Mutating a nanobody against an Arabidopsis NYN domain

The binder covers a mostly helical surface on a limkain-b1-type NYN domain from Arabidopsis, where leucines and a methionine lie among polar side chains. The binder is a nanobody, and both chains are numbered sequentially rather than by an antibody scheme.

Target sequence: MTSDSVYLYSRYDCFVFSCKVTDDAPPSYSKSFIRDCVNAKTQIFWDIEDFPIPDGLDPESVCQKIKQGLDFRGDVSISVYYEDKTVPEEVLDKYRDARITLHPHGGKSTRLDNMILDILLWSMDNPSDYYHPVNLVVISRNISKETLLNNVLQSCTCTEYNVVVVLPDNFLSQGMPPLPGVNSSWLWKSLLDGGEPIDQSLIDPLVDPLELVDLSRDPTYYCEVCDGPRPTGLN

Starting nanobody: QVQLQESGGGLVQPGGSLRLSCAASGDVKEFLLLGWYRQSPGKQRELVATILDDLDILHVYSVKGRFTISRENAKNAWYLQMNSLKPEDTGVYYCHAMHDPFQNSWGQGTQVTVSS

Modelled complex:
């Protein structure tokens, strides 16, 4: 056994522990056990009233930019949320041509509640685990201010989904409200322009990454220093 | 491990009403979703109504507003009030609770039959 099979400190890639992590944990272990999220299936929940298509683009072009920016190569499904009767039918047809699922609702509160419900129901049909990850992408304004959405996203992160959130372009300049502990965050423009995700340490360095690890749900991780059972492989 | 038990099913004539009850062995305030599903013969189980979060109630009406979901936290229970019943509502009704995406609990089901 090439048993450098150790330990894992980050809510981004992997998790730790049957062993207590101290402040002197080696810095070189941060990314060695990255899950194969690139080839996993992806579901995108997108509020197009909060994040409209930029002028001069169409739904198909934006979908391609999102897929390329995230570099998710598995199957991608997209659900959009909008206020009923505010979008012309010819525009809706462009979303349908791009194979995007349409969810007409009322104003912002109703759209948000239904998006949250759809995320939870979708999770029942699309379980994620360490060896078979599933990507969850949420594109909705004011995520940091919505307590229920935050709780749902944190719960999905803790249950092994790869959770990605998309934030308004002025997020970093607006006196940074707390952001839920998710796997990665993107500014909208950076995502569409092929940039990089936000450095998580800039958003909420006080979030304890270990609070996102539920060892009761993944018994295959252990610290070799503490000695322990073999991992349950992908076999 | 949370146990769920349905009651209140039975035979009813078209246009009638039934009230289904689900009792939970755990604290219902701890769940993200409380819901009711149904399964008609030869069909897949479908969502009928749900409550999202213990502080906010969100009803999803797949049956055009004839059914109403409610909860009673003091009894660790939630209910499906079914009005104006039609023969197409016949099926086995299951209560459902979700603590998180990994932890879903289901009842054993209660039969609802709408026929003259």
């Amino acid at each position: 056994m090439t048993s450098d099979s150790v330990y894992l400190y980050s809510r981004y890639d992997c998790f730790v522990f049957s062993c207590k992590v101290t402040d002197d944990a080696p810095p070189s272990y941060s990314k060695s056990f990255i899950r194969d999220c690139v080839n996993a299936k992806t579901q995108i929940f997108w509020d197009i009233e909060d994040f409209p298509i930029p002028d001069g683009l169409d739904p198909e072009s934006v979908c391609q930019k999102i897929k390329q920016g995230l570099d998710f190569r598995g199957d991608v499904s997209i659900s959009v949320y909008y206020e009923d009767k505010t979008v012309p039918e010819e525009v809706l047809d462009k979303y349908r041509d791009a194979r995007i699922t349409l969810h007409p609702h009322g104003g912002k509160s109703t759209r948000l509640d239904n998006m949250i419900l759809d995320i939870l129901l979708w999770s029942m049909d699309n379980p994620s685990d360490y060896y078979h990850p599933v990507n969850l992408v949420v594109i909705s304004r004011n995520i940091s201010k919505e307590t229920l959405l935050n709780n749902v996203l944190q719960s999905c992160t803790c249950t092994e989904y790869n959770v990605v959130v998309v934030l308004p372009d002025n997020f970093l300049s607006q006196g940074m409200p707390p952001l839920p502990g998710v796997n990665s965050s993107w500014l909208w423009k950076s995502l569409l322009d092929g940039g990089e995700p936000i450095d998580q340490s800039l958003i909420d360095p006080l979030v304890d990454p270990l609070e996102l690890v539920d060892l009761s749900r993944d018994p295959t991780y252990y610290c070799e220093v503490c000695d322990g059972p073999r991992p349950t492989g992908l076999n | 491990q949370v146990q769920l038990q349905e009651s209140g099913g039975g035979l009813v004539q078209p246009g009638g009403s039934l009230r289904l009850s689900c009792a939970a062995s755990g604290d219902v305030k701890e769940f993200l979703l409380l819901g009711w599903y149904r399964q008609s013969p030869g069909k897949q189980r479908e969502l009928v109504a749900t409550i999202l979060d213990d502080l906010d109630i969100l009803h999803v009406y797949s049956v055009k507003g004839r059914f109403t979901i409610s909860r009673e936290n003091a009894k660790n229970a939630w209910y499906l009030q079914m009005n104006s019943l039609k023969p197409e509502d016949t099926g086995v009704y299951y209560c459902h609770a979700m603590h998180d995406p990994f932890q879903n609990s289901w009842g054993q089901g209660t039969q609802v039959t709408v026929s003259s």

Every structure and binding effect here comes from computation, not experiment. Each round makes one mutation in the baseline, the best design so far.

Round 1. H96L changes the binder's CDR3 residue His96, which rests against target Met124. Is this a gain, a loss or neutral for binding? Prediction: a loss. Leucine still meets Met124, and the nanobody shifts, adding CDR2 contacts with target Asp113 and Leu117. These do not explain the decline, though histidine's flat, polar ring may fit here better.

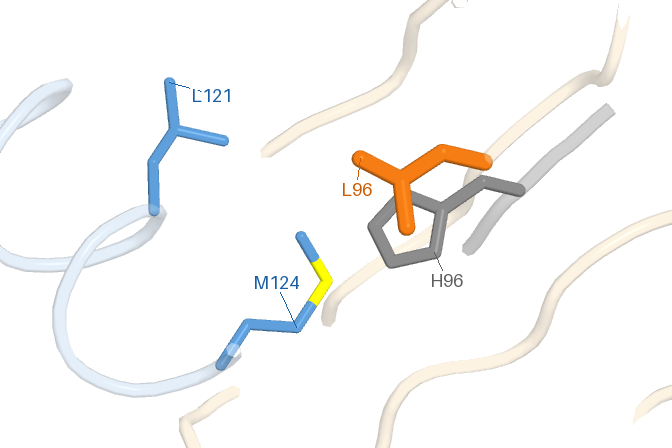
H96L beside target Leu121 and Met124, with the old side chain gray, the new one orange and target residues blue. In every panel, a dashed line is a polar contact in that particular model; the text follows the consensus of the predictions, so the two can differ.

Round 2. D56R replaces the binder's Asp56, a CDR2 residue with no stable target contact. How should it rank against the baseline? Prediction: level. In a shifted pose, arginine forms salt bridges with target Asp113 and Glu146 and leans on Leu148. Exposed charge pairs may barely repay the cost of displacing water, and Asp56 stays.

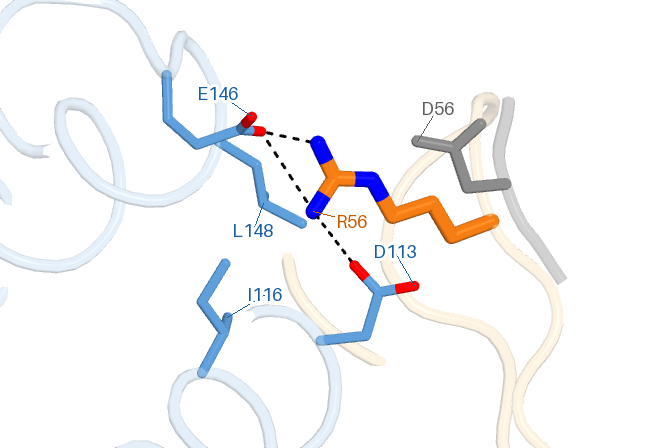
D56R with target Asp113, Ile116, Glu146 and Leu148.

Round 3. N104V alters the binder's Asn104 in CDR3, which only grazes target Met124. Is it affinity-enhancing, affinity-reducing or affinity-neutral? Prediction: strongly affinity-reducing. The variant cannot be placed reliably on the target. So faint an original contact explains little, but asparagine might support a loop shape that branched valine disfavors.

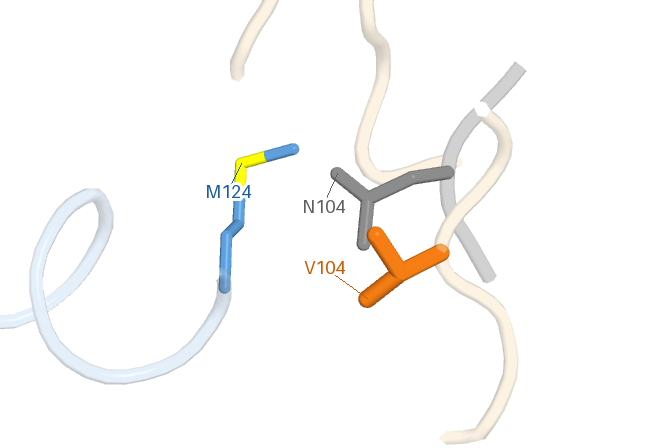
N104V with target Met124.

Round 4. L33I changes the binder's Leu33 in CDR1, which lies against target Leu117 and Leu120. Does the variant lose affinity? Prediction: no, affinity is preserved. Isoleucine keeps both partners and adds Leu121, while a shift brings binder Leu52 against target Asp113 and Leu117. Either isomer seems to suit this greasy patch, and Leu33 remains.

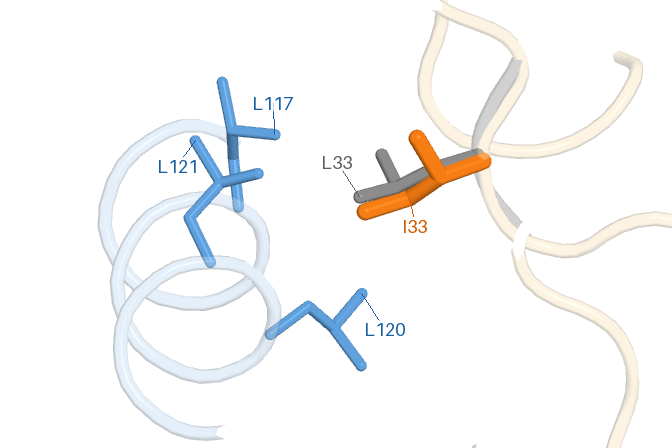
L33I with target Leu117, Leu120 and Leu121, the old binder overlaid on the new pose.

Round 5. L52N replaces the binder's Leu52 in CDR2, which contacts target Ile116 and Leu148. Is it worse at binding than the baseline? Prediction: yes, far worse. No dependable pose emerges. Asparagine is close to leucine in size, but its amide needs hydrogen-bond partners, which these hydrocarbon side chains cannot offer. That mismatch is a likely cause.

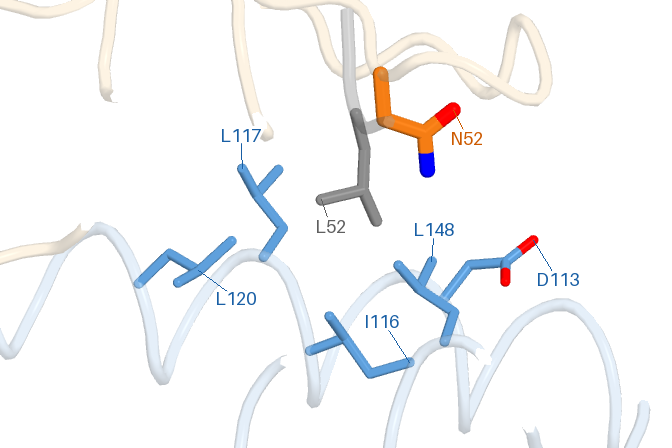
L52N overlaid on the earlier design's pose, with target Asp113, Ile116, Leu117, Leu120 and Leu148.

Round 6. M98I changes the binder's Met98 in CDR3, which spans target Leu120 and Met124. Would a colleague be right to expect poorer binding? Prediction: yes, much poorer. The modelled complex has no trustworthy arrangement. Both residues are hydrophobic, so shape probably matters: methionine is long and flexible, whereas isoleucine branches next to the backbone.

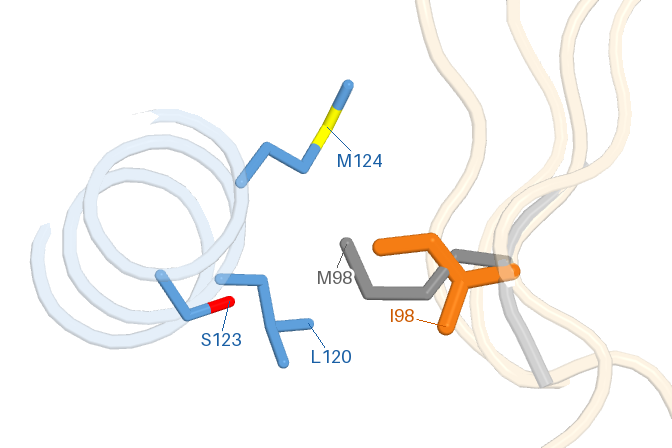
M98I overlaid on the earlier design's pose, with target Leu120, Ser123 and Met124.

Round 7. L32D swaps the binder's Leu32 in CDR1, which touches target Leu120, for aspartate. Is that a gain, a loss or neutral? Prediction: a large loss. Aspartate holds no lasting contact, although the nanobody moves and its Leu52 reaches target Asp113. A short, charged side chain is probably a poor cover for Leu120.

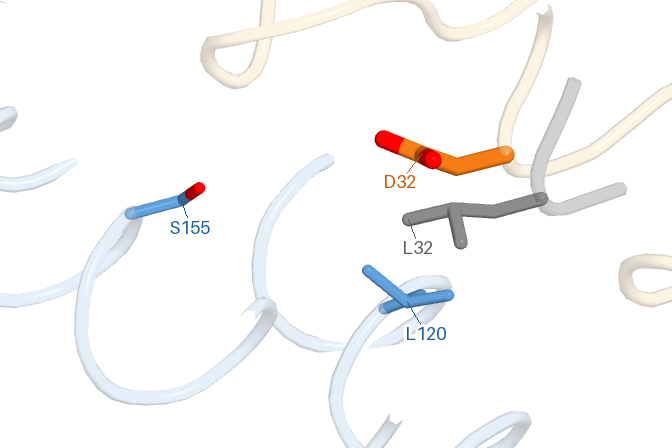
L32D with target Leu120 and Ser155.

Round 8. L32K puts lysine in place of the same binder leucine, next to target Leu120. Where does it rank against the baseline? Prediction: level. Lysine keeps the Leu120 contact and hydrogen-bonds to target Asn151 and Ser155. The pose shifts, with binder Leu52 meeting target Leu117 and binder Phe102 meeting target Tyr161. Lysine's hydrocarbon stem apparently stands in for leucine while its charged tip finds polar partners. Leu32 is retained.

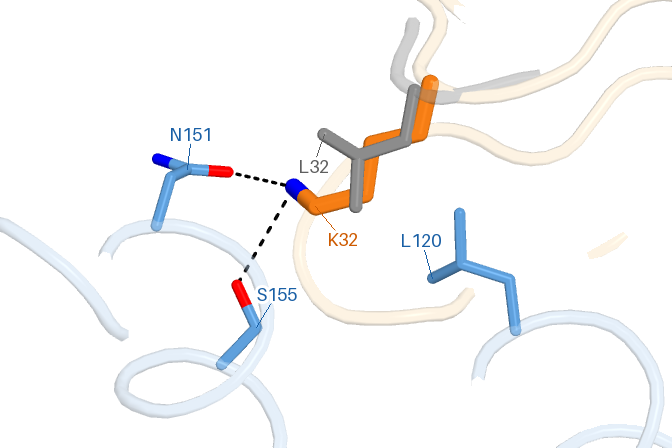
L32K with target Leu120, Asn151 and Ser155.

Round 9. L52I changes the branching of binder Leu52, which sits against target Ile116 and Leu148. Does it enhance affinity, reduce it or leave it alone? Prediction: affinity-neutral. With the pose adjusted, isoleucine keeps those partners and adds Leu117 and Leu120. Unlike asparagine, it preserves the hydrocarbon character this spot seems to need, and the baseline stands.

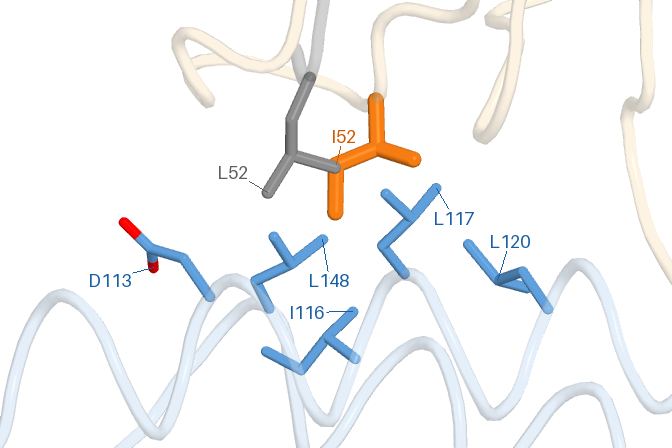
L52I with target Asp113, Ile116, Leu117, Leu120 and Leu148.

Round 10. F102L replaces the binder's Phe102 in CDR3, which lies on target Ser128 and Thr159. Is affinity lost? Prediction: no, it increases. Leucine keeps only Thr159, and the nanobody resettles, bringing its Leu52 and Ile57 against target Leu117 and its Leu55 against target Asp113. Those same contacts accompany the loss in round 1, so a likelier reason is that a smaller side chain fits this polar edge better. F102L joins the baseline.

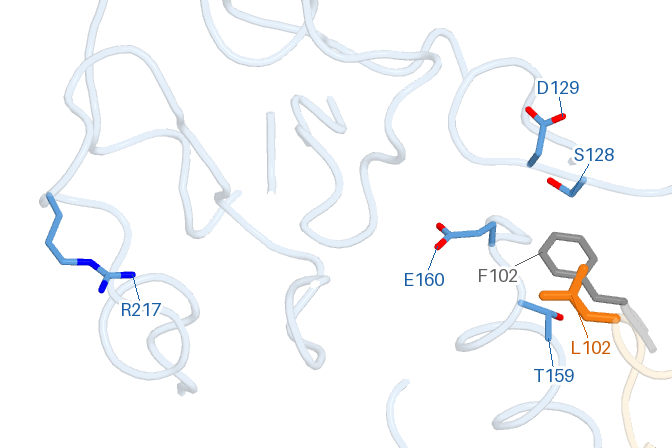
F102L with target Ser128, Asp129, Thr159, Glu160 and Arg217.

Round 11. L102V shortens the binder's new Leu102, which contacts target Thr159. Does it bind worse than the baseline? Prediction: no, they are comparable. Valine still reaches Thr159, while a shift removes the target contacts of binder Leu55 and Ile57. A modest aliphatic side chain appears sufficient here, and Leu102 stays.

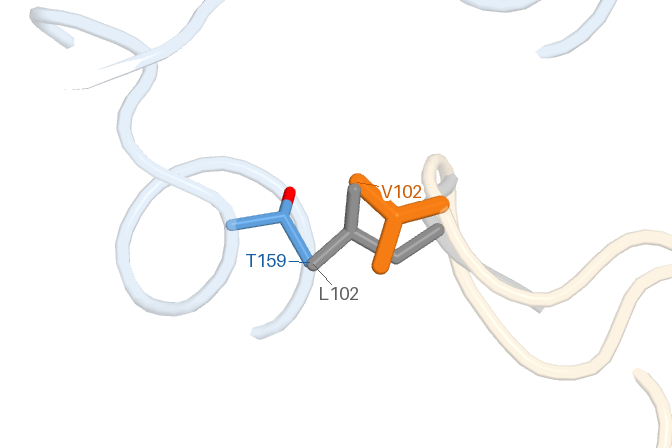
L102V with target Thr159.

Round 12. T50D changes the binder's Thr50 in CDR2, which touches target Leu117. A colleague thinks binding will weaken; is that so? Prediction: yes, greatly. Aspartate still lies against Leu117, so the trouble is probably chemical. A carboxylate pressed against leucine gives up water without gaining a polar partner.

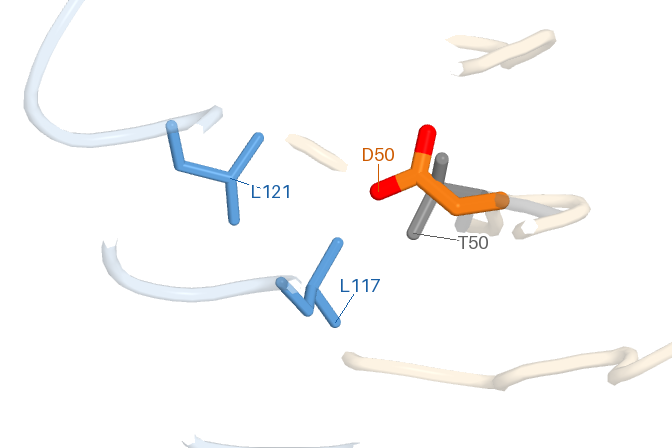
T50D with target Leu117 and Leu121.

Round 13. L32P replaces binder Leu32, which in the current baseline contacts target Leu120 and Val152. Should it be labelled gain, loss or neutral? Prediction: loss. Proline merely brushes Leu120 and Leu148. It seems to lack the reach that leucine and lysine share, and its ring may also constrain CDR1.

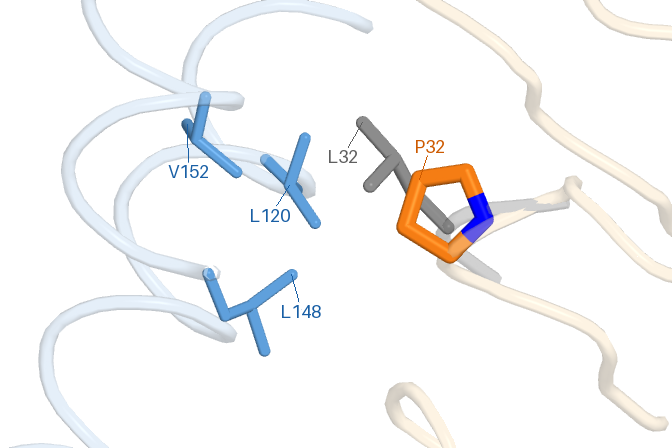
L32P with target Leu120, Leu148 and Val152.

Round 14. L58F enlarges the binder's Leu58, a CDR2 residue without a persistent target contact. How does it rank against the baseline? Prediction: above it. Phenylalanine makes no stable contact either, and the CDR2 contacts gained in round 10 disappear. The contacts do not account for the improvement, which might come from packing within the nanobody. L58F is carried forward.

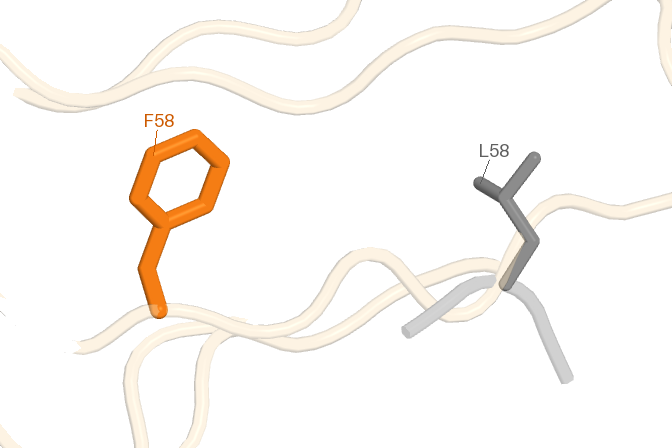
L58F, the old binder overlaid on the new pose, with no target residue close enough to draw.

Round 15. L52Y puts tyrosine in place of binder Leu52, now against target Asp113, Ile116 and Leu148. Is it affinity-enhancing, affinity-reducing or affinity-neutral? Prediction: strongly affinity-reducing. Tyrosine trades Leu148 for Leu117. Binder Thr50 loses target Leu117, binder Asp53 loses target Leu148, and binder Leu32 moves from target Val152 to Leu148. Binder Tyr37 and Asp100 gain target Met124 and Ser155, respectively. The ring seems too bulky for a site that accepts leucine or isoleucine.

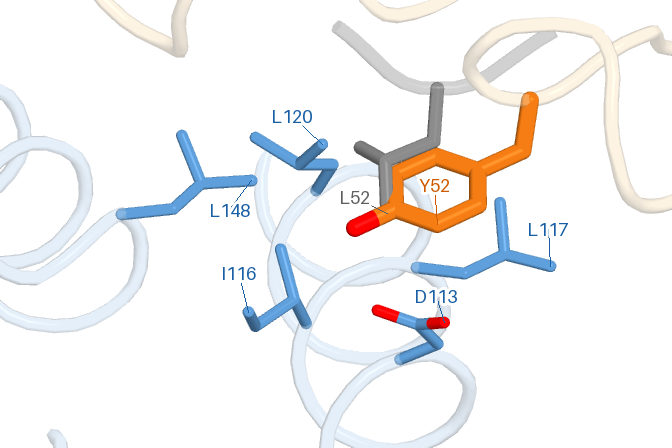
L52Y with target Asp113, Ile116, Leu117, Leu120 and Leu148.

The best design overall is L58F/F102L. It is predicted to bind far better than the starting nanobody, with a confidently modelled interface.

Final nanobody: QVQLQESGGGLVQPGGSLRLSCAASGDVKEFLLLGWYRQSPGKQRELVATILDDLDIFHVYSVKGRFTISRENAKNAWYLQMNSLKPEDTGVYYCHAMHDPLQNSWGQGTQVTVSS

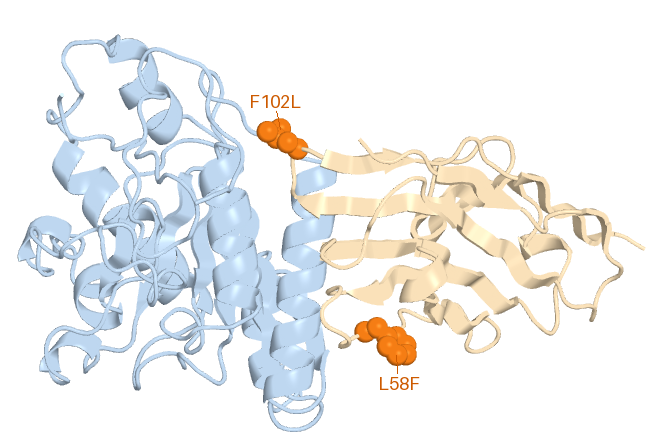
The final complex, with the target pale blue, the binder pale orange and the side chains that differ from the start as orange spheres.

The predictions favor a binder that covers the target's hydrophobic helical face with closely fitting side chains. Around target Ile116, Leu117, Leu120 and Leu148, they favor leucine or isoleucine at binder positions 33 and 52, and threonine over aspartate at 50. Position 32 appears to need enough hydrocarbon reach to lie on Leu120, as leucine and lysine have. Near target Met124, the binder's His96, Met98 and Asn104 each outperform the replacement tried. Binder Leu47, Pro101 and Trp106 also contribute contacts but are untested.

At the edge by target Thr159, the predictions favor leucine or valine over phenylalanine at binder position 102, and away from the interface, phenylalanine over leucine at 58. They argue against aspartate beside the target's leucines, asparagine or tyrosine at 52, proline at 32, and branching next to the backbone at 98 or 104. Extra contacts, even salt bridges, do not by themselves improve predicted binding.